The target is a DUF4268 domain-containing protein from Chryseobacterium.

Target sequence: MSYKFKKISYSAPNIEPLWQYGVEVSDKTISALEHIESWSWTSEEVQNMLDEINSITNKDFEYSVEVGHLLIVADKEETHLFNLLNREQKKADIIWSTEKFVQFLKDFKDFLQKNGR

Starting antibody Fv, with heavy (HC) and light (LC) chains each numbered sequentially: VH: DVQLQESGPSLVKPSQTLSLTCSVTGDSINIYAWSWIRKFPGNRLEYMGFVANRRRTGYNPSLKSRISITRDTSKNQYYLDLNSVTTEDTATYYCANGLLDYWGQGTLVTVSA VL: DIVLTQSPATLSVTPGNSVSLSCRASQSVGKRLHWYQQKSHESPRLLIKYATTRDSGIPSRFSGSGSGTDFTLSINSVETEDFGMYFCQQSVQKNLTFGGGTKLEIK

Predicted complex (target, then binder):
């Protein structure tokens, strides 16, 4: 398995935790996927993404994670993930089939739901 | 390369709304997040918030009741509206991309009677 | 909010000497800590992203280290163009925060 979902807080013991939800990557060729980590994920937000990808017609699905660390661009066939911290690179850091990305989102949604999100 | 340029009034009276425009060239604003930051006298930087696609925004909690950040993709511009300003809102206002690696030149806004 | 405390507030250095600037976070930020330079009458310029990675075009005399709560920006062999303000910034929380800055000035 090239990645796994994680829930982590960077807060000190005396500070109320702000939980981040994302992935831990073991395959360096998809290391850009770690930039999906955010405090703001909910299963409802992921479901909205799934619904929009399912209804793609003539406009790409486009989604920016957090304040722009990861950009997701999908058409019916392919999903391109861009690490926006690597702005000199014009090529996607990850190219998946949209079917594979949809399965990733379904699994992420399940993870979020198991964690009360 | 991406370039950002702030524009708007340099003087605003207390209780009025401060309205600024950021014009972006070199890339479309459509798919990215875009930020406003201000620098107070004394060199303190404050992140104000962002706007992104799909009407997503995030605002500094201290400004949440007074701030609105909007965009117009047809003009490739995004905007800051800060309501009910006081002299404590005197600062240099910067627009920047979401990652804060491209910044405008900044515009000084003075709030004074 | 995550508070970033920078020290010293002012650092005087003779060009050619090396310096280190400190940033301490009130809680862990992992490696989501970034460094900016701002010279007089200029906009902030990103130097170091994710604690240790130089942004494109940044001279190799700048380096960053640390993780969690304690971070350092090092400038090896300071040049006259390096004088100005240096800020750290965290991107763990949606409400991004900056440190109070360190002024680097000629001795």
């Amino acid at each position: 398995m090239s990645y796994k979902f994680k829930k982590i807080s960077y807060s000190a013991p005396n500070i109320e935790p702000l939980w981040q939800y994302g992935v831990e990557v073991s395959d360096k060729t998809i290391s850009a996927l770690e930039h999906i980590e955010s405090w703001s994920w909910t299963s409802e937000e992921v479901q909205n993404m799934l619904d929009e990808i399912n209804s793609i017609t003539n406009k790409d699905f486009e989604y920016s994670v957090e304040v722009g660390h990861l950009l997701i661009v999908a058409d019916k066939e392919e999903t391109h993930l861009f690490n926006l911290l690597n702005r000199e690179q014009k090529k996607a850091d990850i190219i998946w089939s949209t079917e594979k990305f949809v399965q990733f989102l379904k699994d992420f949604k399940d993870f979020l739901q198991k964690n009360g999100r | 390369d991406v370039q950002l340029q702030e524009s708007g009034p340099s003087l605003v009276k207390p209780s009025q709304t401060l309205s600024l425009t950021c014009s972006v060239t070199g890339d479309s604003i459509n798919i990215y997040a875009w930020s406003w930051i201000r620098k107070f006298p004394g060199n303190r930087l404050e992140y104000m918030g962002f706007v992104a696609n799909r009407r997503r925004t995030g605002y500094n909690p201290s400004l949440k009741s007074r701030i609105s950040i909007t965009r117009d993709t047809s003009k490739n511009q995004y905007y800051l509206d800060l309501n009910s300003v006081t002299t404590e809102d005197t600062a240099t206002y910067y627009c920047a991309n979401g990652l804060l690696d491209y910044w405008g030149q900044g515009t000084l806004v003075t709030v004074s009677a | 909010d995550i508070v970033l405390t920078q020290s010293p507030a002012t650092l005087s250095v003779t060009p050619g000497n090396s310096v280190s600037l400190s940033c301490r976070a009130s809680q862990s930020v992992g490696k989501r800590l970034h460094w900016y330079q701002q010279k007089s009458h200029e906009s902030p310029r990103l130097l170091i992203k994710y604690a240790t990675t130089r942004d494109s075009g940044i001279p190799s005399r700048f380096s960053g280290s640390g993780s969690g709560t304690d971070f350092t920006l090092s400038i090896n062999s300071v040049e006259t163009e390096d004088f100005g303000m240096y800020f750290c910034q965290q991107s763990v929380q949606k409400n991004l925060t900056f440190g109070g800055g360190t002024k680097l000035e000629i001795k």

All structures and binding outcomes here are computed, not measured.

Does LC S28G disrupt association with the target? Prediction: No, it promotes association, and this variant becomes the parent sequence. In CDR-L1, serine rests on target Y10 and makes a backbone hydrogen bond with it. Glycine bonds through its backbone to target S11 instead, while LC Q27 moves from S11 to the E16 backbone. Greater flexibility may help the loop settle.

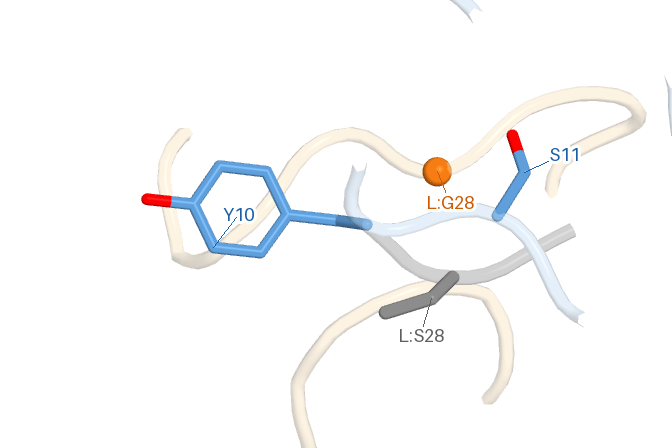
LC S28G beside target Y10 and S11, with the old side chain gray, the new one orange and target residues blue. Throughout, dashed lines are the polar contacts of just the one model drawn; the text follows the consensus of the predictions, so the two can differ.

May I ask whether HC R54G is bad news for binding? Prediction: Yes, very bad news. This CDR-H2 arginine forms a salt bridge with target E52, lies against F61 and hydrogen-bonds to the E62 backbone. Glycine has no side chain to offer, and the variant cannot be placed reliably on the target, so its contacts are unknown.

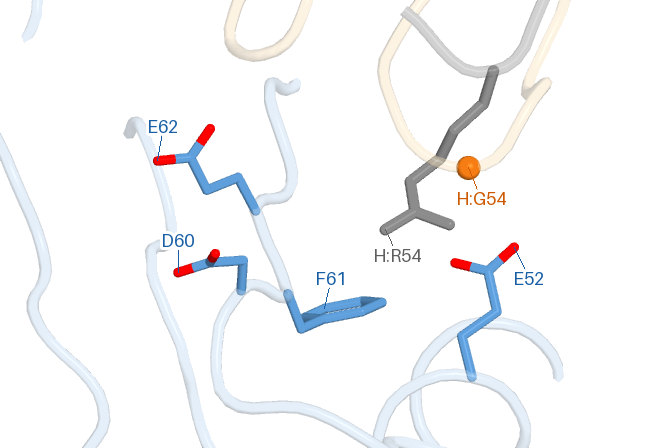
HC R54G with target E52, F61 and E62.

Does HC L99A improve recognition of the target? Prediction: No, recognition worsens. The CDR-H3 leucine sits against target H69 and L84, whereas alanine only grazes V67 and H69. In this pose, the longer side chain seems necessary to reach the nonpolar surface of L84.

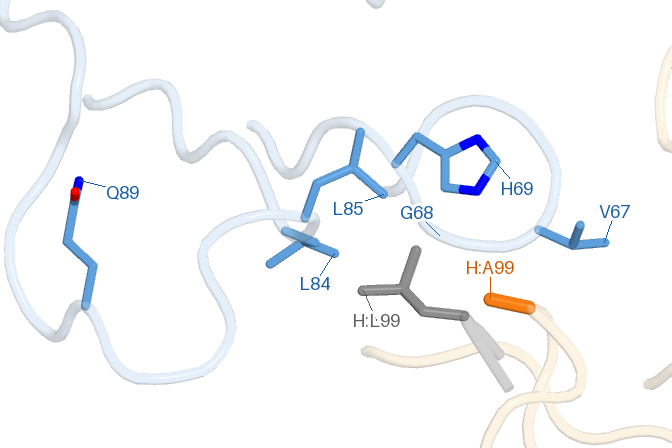
HC L99A with target V67, H69 and L84.

Good or bad for binding: HC R54K/R56V? Prediction: Very bad. The swaps replace both the arginine that pairs with target E52 and a CDR-H2 neighbor that hydrogen-bonds to the S64 backbone. No trustworthy pose emerges, and this variant alone cannot divide the blame.

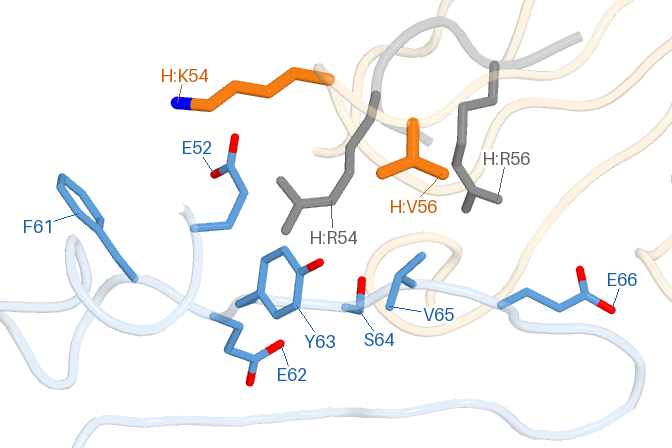
HC R54K/R56V with target E52, E62 and S64.

Does HC R54K on its own disrupt association? Prediction: Yes, though less severely than the double swap, which suggests that HC R56V adds a cost. The pose is again uncertain. Lysine keeps the positive charge, so arginine's flat, hydrogen-bonding guanidinium group may be what suits target E52, F61 and E62.

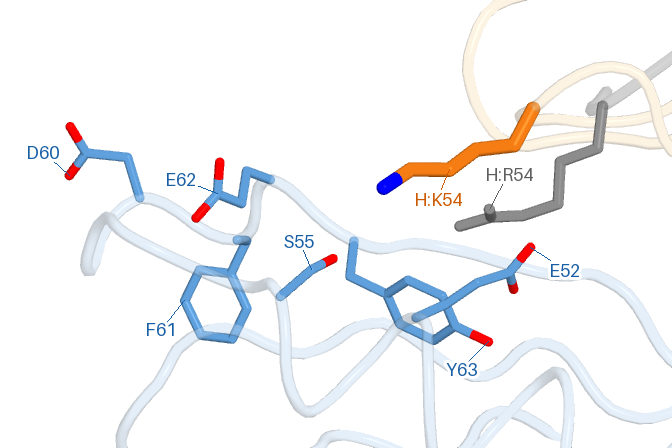
HC R54K with target E52, F61 and E62.

Is HC D101L with LC R32W bad news for binding? Prediction: No, it is good news, and both swaps enter the parent sequence. In CDR-H3, aspartate hardly reaches target R87, while leucine lies against L85 and R87 and bonds to R87 through its backbone. In CDR-L1, arginine hydrogen-bonds to the target E37 backbone, while tryptophan covers H35, E37 and H69 and hydrogen-bonds to Y10 and E37.

The pose also shifts, taking HC I31 and HC N53 from target E62 to S64. More buried surface plausibly explains the gain, but neither swap can claim it alone.

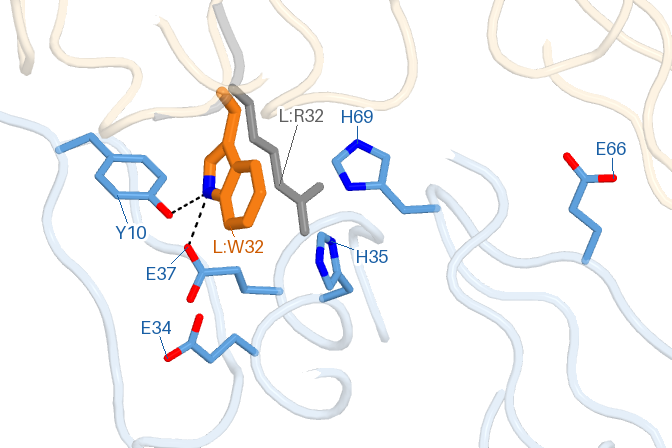
LC R32W with target Y10, H35, E37 and H69.

Does LC V92I give better recognition? Prediction: Yes, and the swap is carried forward. Both CDR-L3 residues touch target Y10, L18 and Q20, with a backbone hydrogen bond to Q20, so these contacts do not explain the gain. Isoleucine may fill the space more snugly. Elsewhere, HC R54 gains a bond to the target S64 backbone, and LC W32 reaches E34.

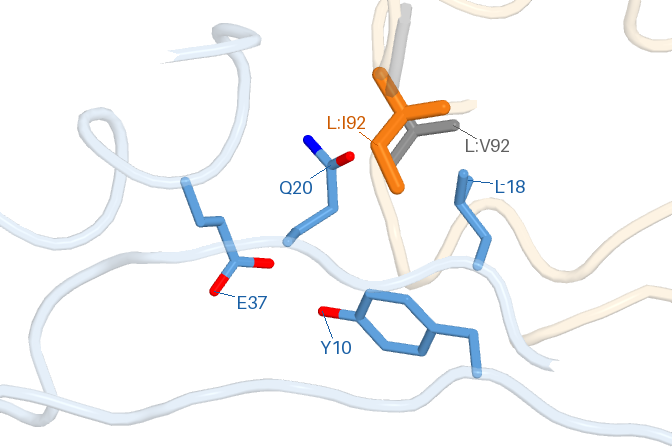
LC V92I with target Y10, L18 and Q20.

Good or bad for binding: HC L99A, now in the current parent sequence? Prediction: Good, and it is kept. Leucine touches target H69, L84 and L85, and this time alanine holds on to H69 and L84. LC K49 gains a hydrogen bond to target N86, although HC L101 loses its bond to R87 and LC S91 its bond to H69. The shifted pose may let a short side chain reach L84, which would explain why the same swap fares differently here.

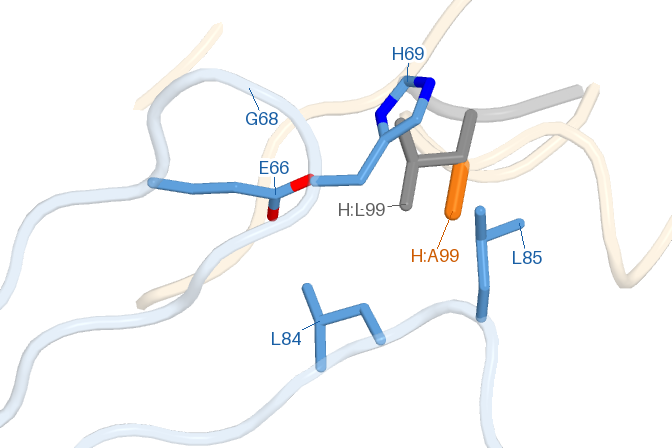
HC L99A with target H69, L84 and L85.

Does LC G28Y disrupt association? Prediction: Yes, it does. Glycine only brushes target Y10, S11 and L18. Tyrosine settles against Y10, but HC R54 loses its bond to the target S64 backbone. With serine also outdone by glycine, loop freedom appears to matter more here than contact with Y10.

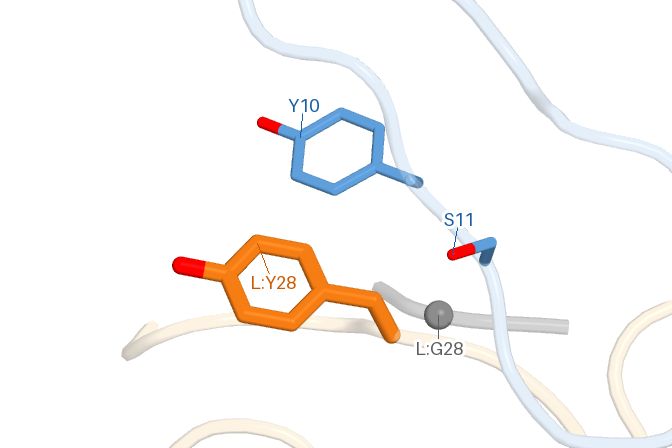
LC G28Y with target Y10 and S11.

Would LC K31E be bad news for binding? Prediction: Yes, bad news. The CDR-L1 lysine forms a salt bridge with target E34, while glutamate finds no lasting partner. LC Y50 also loses its hydrogen bond to target H35. A negative charge is probably unwelcome beside a helix bearing E34 and E37.

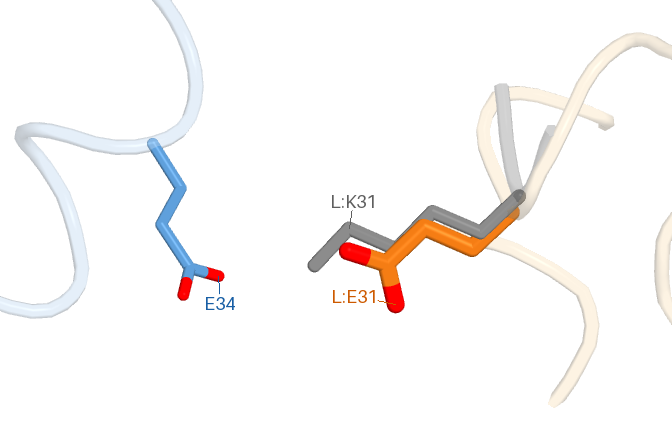
LC K31E with target E34.

Does LC W32Q improve recognition? Prediction: No, recognition becomes far worse. Tryptophan spreads over target E34, H35, E37 and S38 and hydrogen-bonds to E37. Glutamine merely skims E37, S38 and H69, and the salt bridge from LC K31 to target E34 disappears. The broad indole ring seems to anchor the loop on this helix in a way a flexible polar side chain cannot.

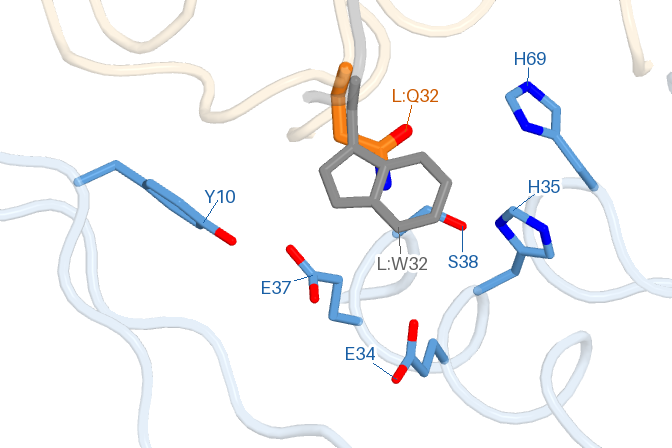
LC W32Q with target E34, H35, E37 and S38.

Good or bad for binding: LC K49R? Prediction: Bad. This framework lysine leans on target L85 and hydrogen-bonds to its backbone and to N86. Arginine keeps only faint contact with L85. The charge is unchanged, so its bulkier tip probably fits this loop poorly.

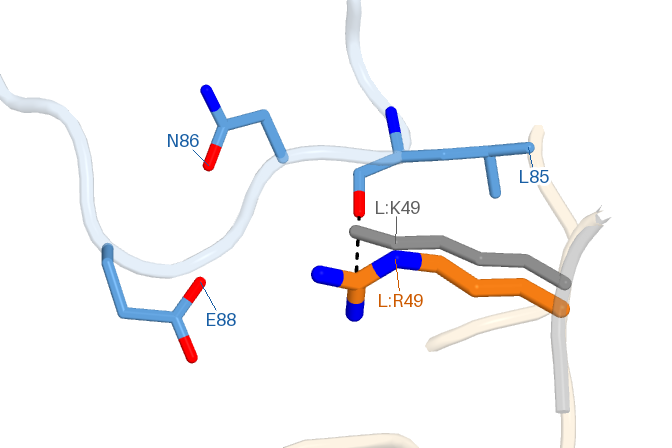
LC K49R with target L85 and N86.

Does LC G30R disrupt association? Prediction: No, association is about the same, and the parent sequence stays. Glycine in CDR-L1 scarcely meets target Y10. Arginine rests on target E37 and forms a salt bridge with it, but also approaches the positive K6, while HC R54 loses its bond to the target S64 backbone. These effects may cancel.

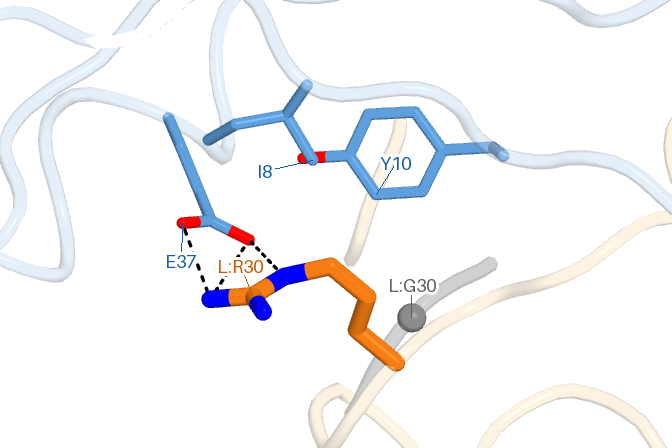
LC G30R with target Y10 and E37.

May I ask whether HC L101G with LC D55P is bad news for binding? Prediction: Yes, very bad news. Leucine covers target L85 and R87, whereas glycine hardly touches R87. The CDR-L2 aspartate forms a salt bridge with R87, whereas proline makes no stable contact. Losing the hold on R87 from both chains is a likely cause, though each swap's share is unknown.

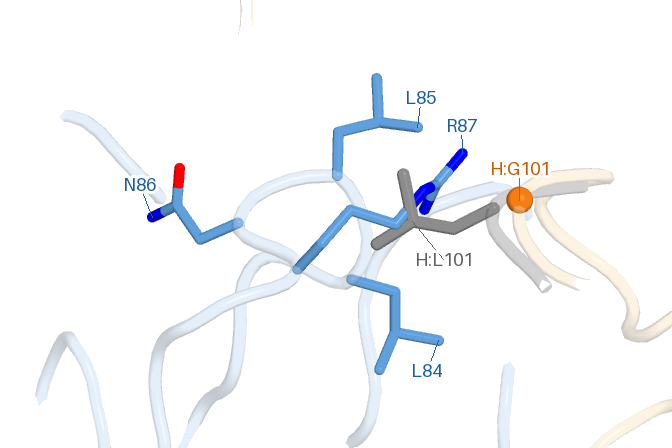
HC L101G with target L85 and R87.

Does LC Y50L improve recognition? Prediction: No, recognition is essentially unaffected, and the parent sequence keeps its tyrosine. In CDR-L2, leucine preserves the packing against target H35 and L85 but gives up the hydrogen bonds to H35 and N83. LC S91 gains a bond to target H69, while LC K49 loses its bond to N86. Packing may matter more here than the hydroxyl group.

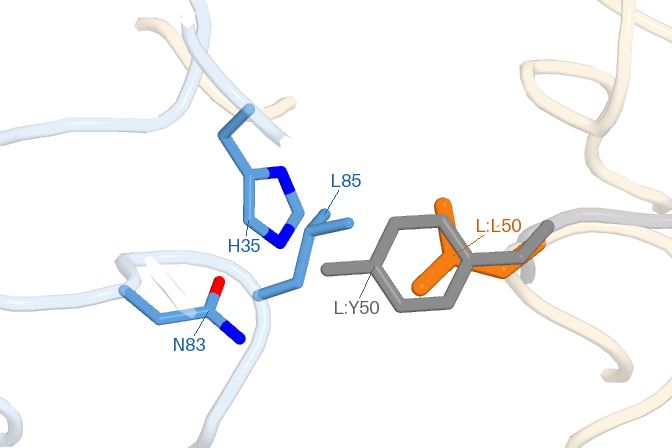
LC Y50L with target H35, N83 and L85.

The best design overall combines HC L99A/D101L with LC S28G/R32W/V92I. It is predicted to bind far better than the starting antibody, with a confidently modelled interface.

Final sequence: VH: DVQLQESGPSLVKPSQTLSLTCSVTGDSINIYAWSWIRKFPGNRLEYMGFVANRRRTGYNPSLKSRISITRDTSKNQYYLDLNSVTTEDTATYYCANGALLYWGQGTLVTVSA VL: DIVLTQSPATLSVTPGNSVSLSCRASQGVGKWLHWYQQKSHESPRLLIKYATTRDSGIPSRFSGSGSGTDFTLSINSVETEDFGMYFCQQSIQKNLTFGGGTKLEIK

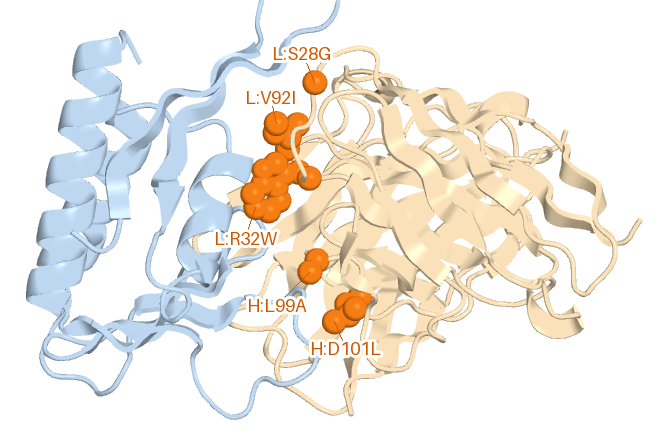
The whole final complex, with the target pale blue, the binder pale orange and side chains that differ from the start shown as orange spheres.

Against the target helix from E34 to S38, the predictions favor a broad aromatic ring at LC 32 and a positive charge at LC 31. At the L84 to R87 loop, they favor lysine at LC 49 and keeping HC L101 and LC D55 together around target R87, while LC 50 accepts tyrosine or leucine. Near target E52 and the Y63 to E66 strand, they favor arginine at HC 54 and probably at HC 56. Beside target Y10, they prefer isoleucine at LC 92 and glycine at LC 28. The best size at HC 99 appears to depend on the pose, with alanine preferred in the final setting.

The predictions argue against a negative charge facing target E34, bulk at LC 28, glutamine in place of LC W32, and stripping away the contacts with target R87. They also caution against treating lysine and arginine as interchangeable at HC 54 or LC 49.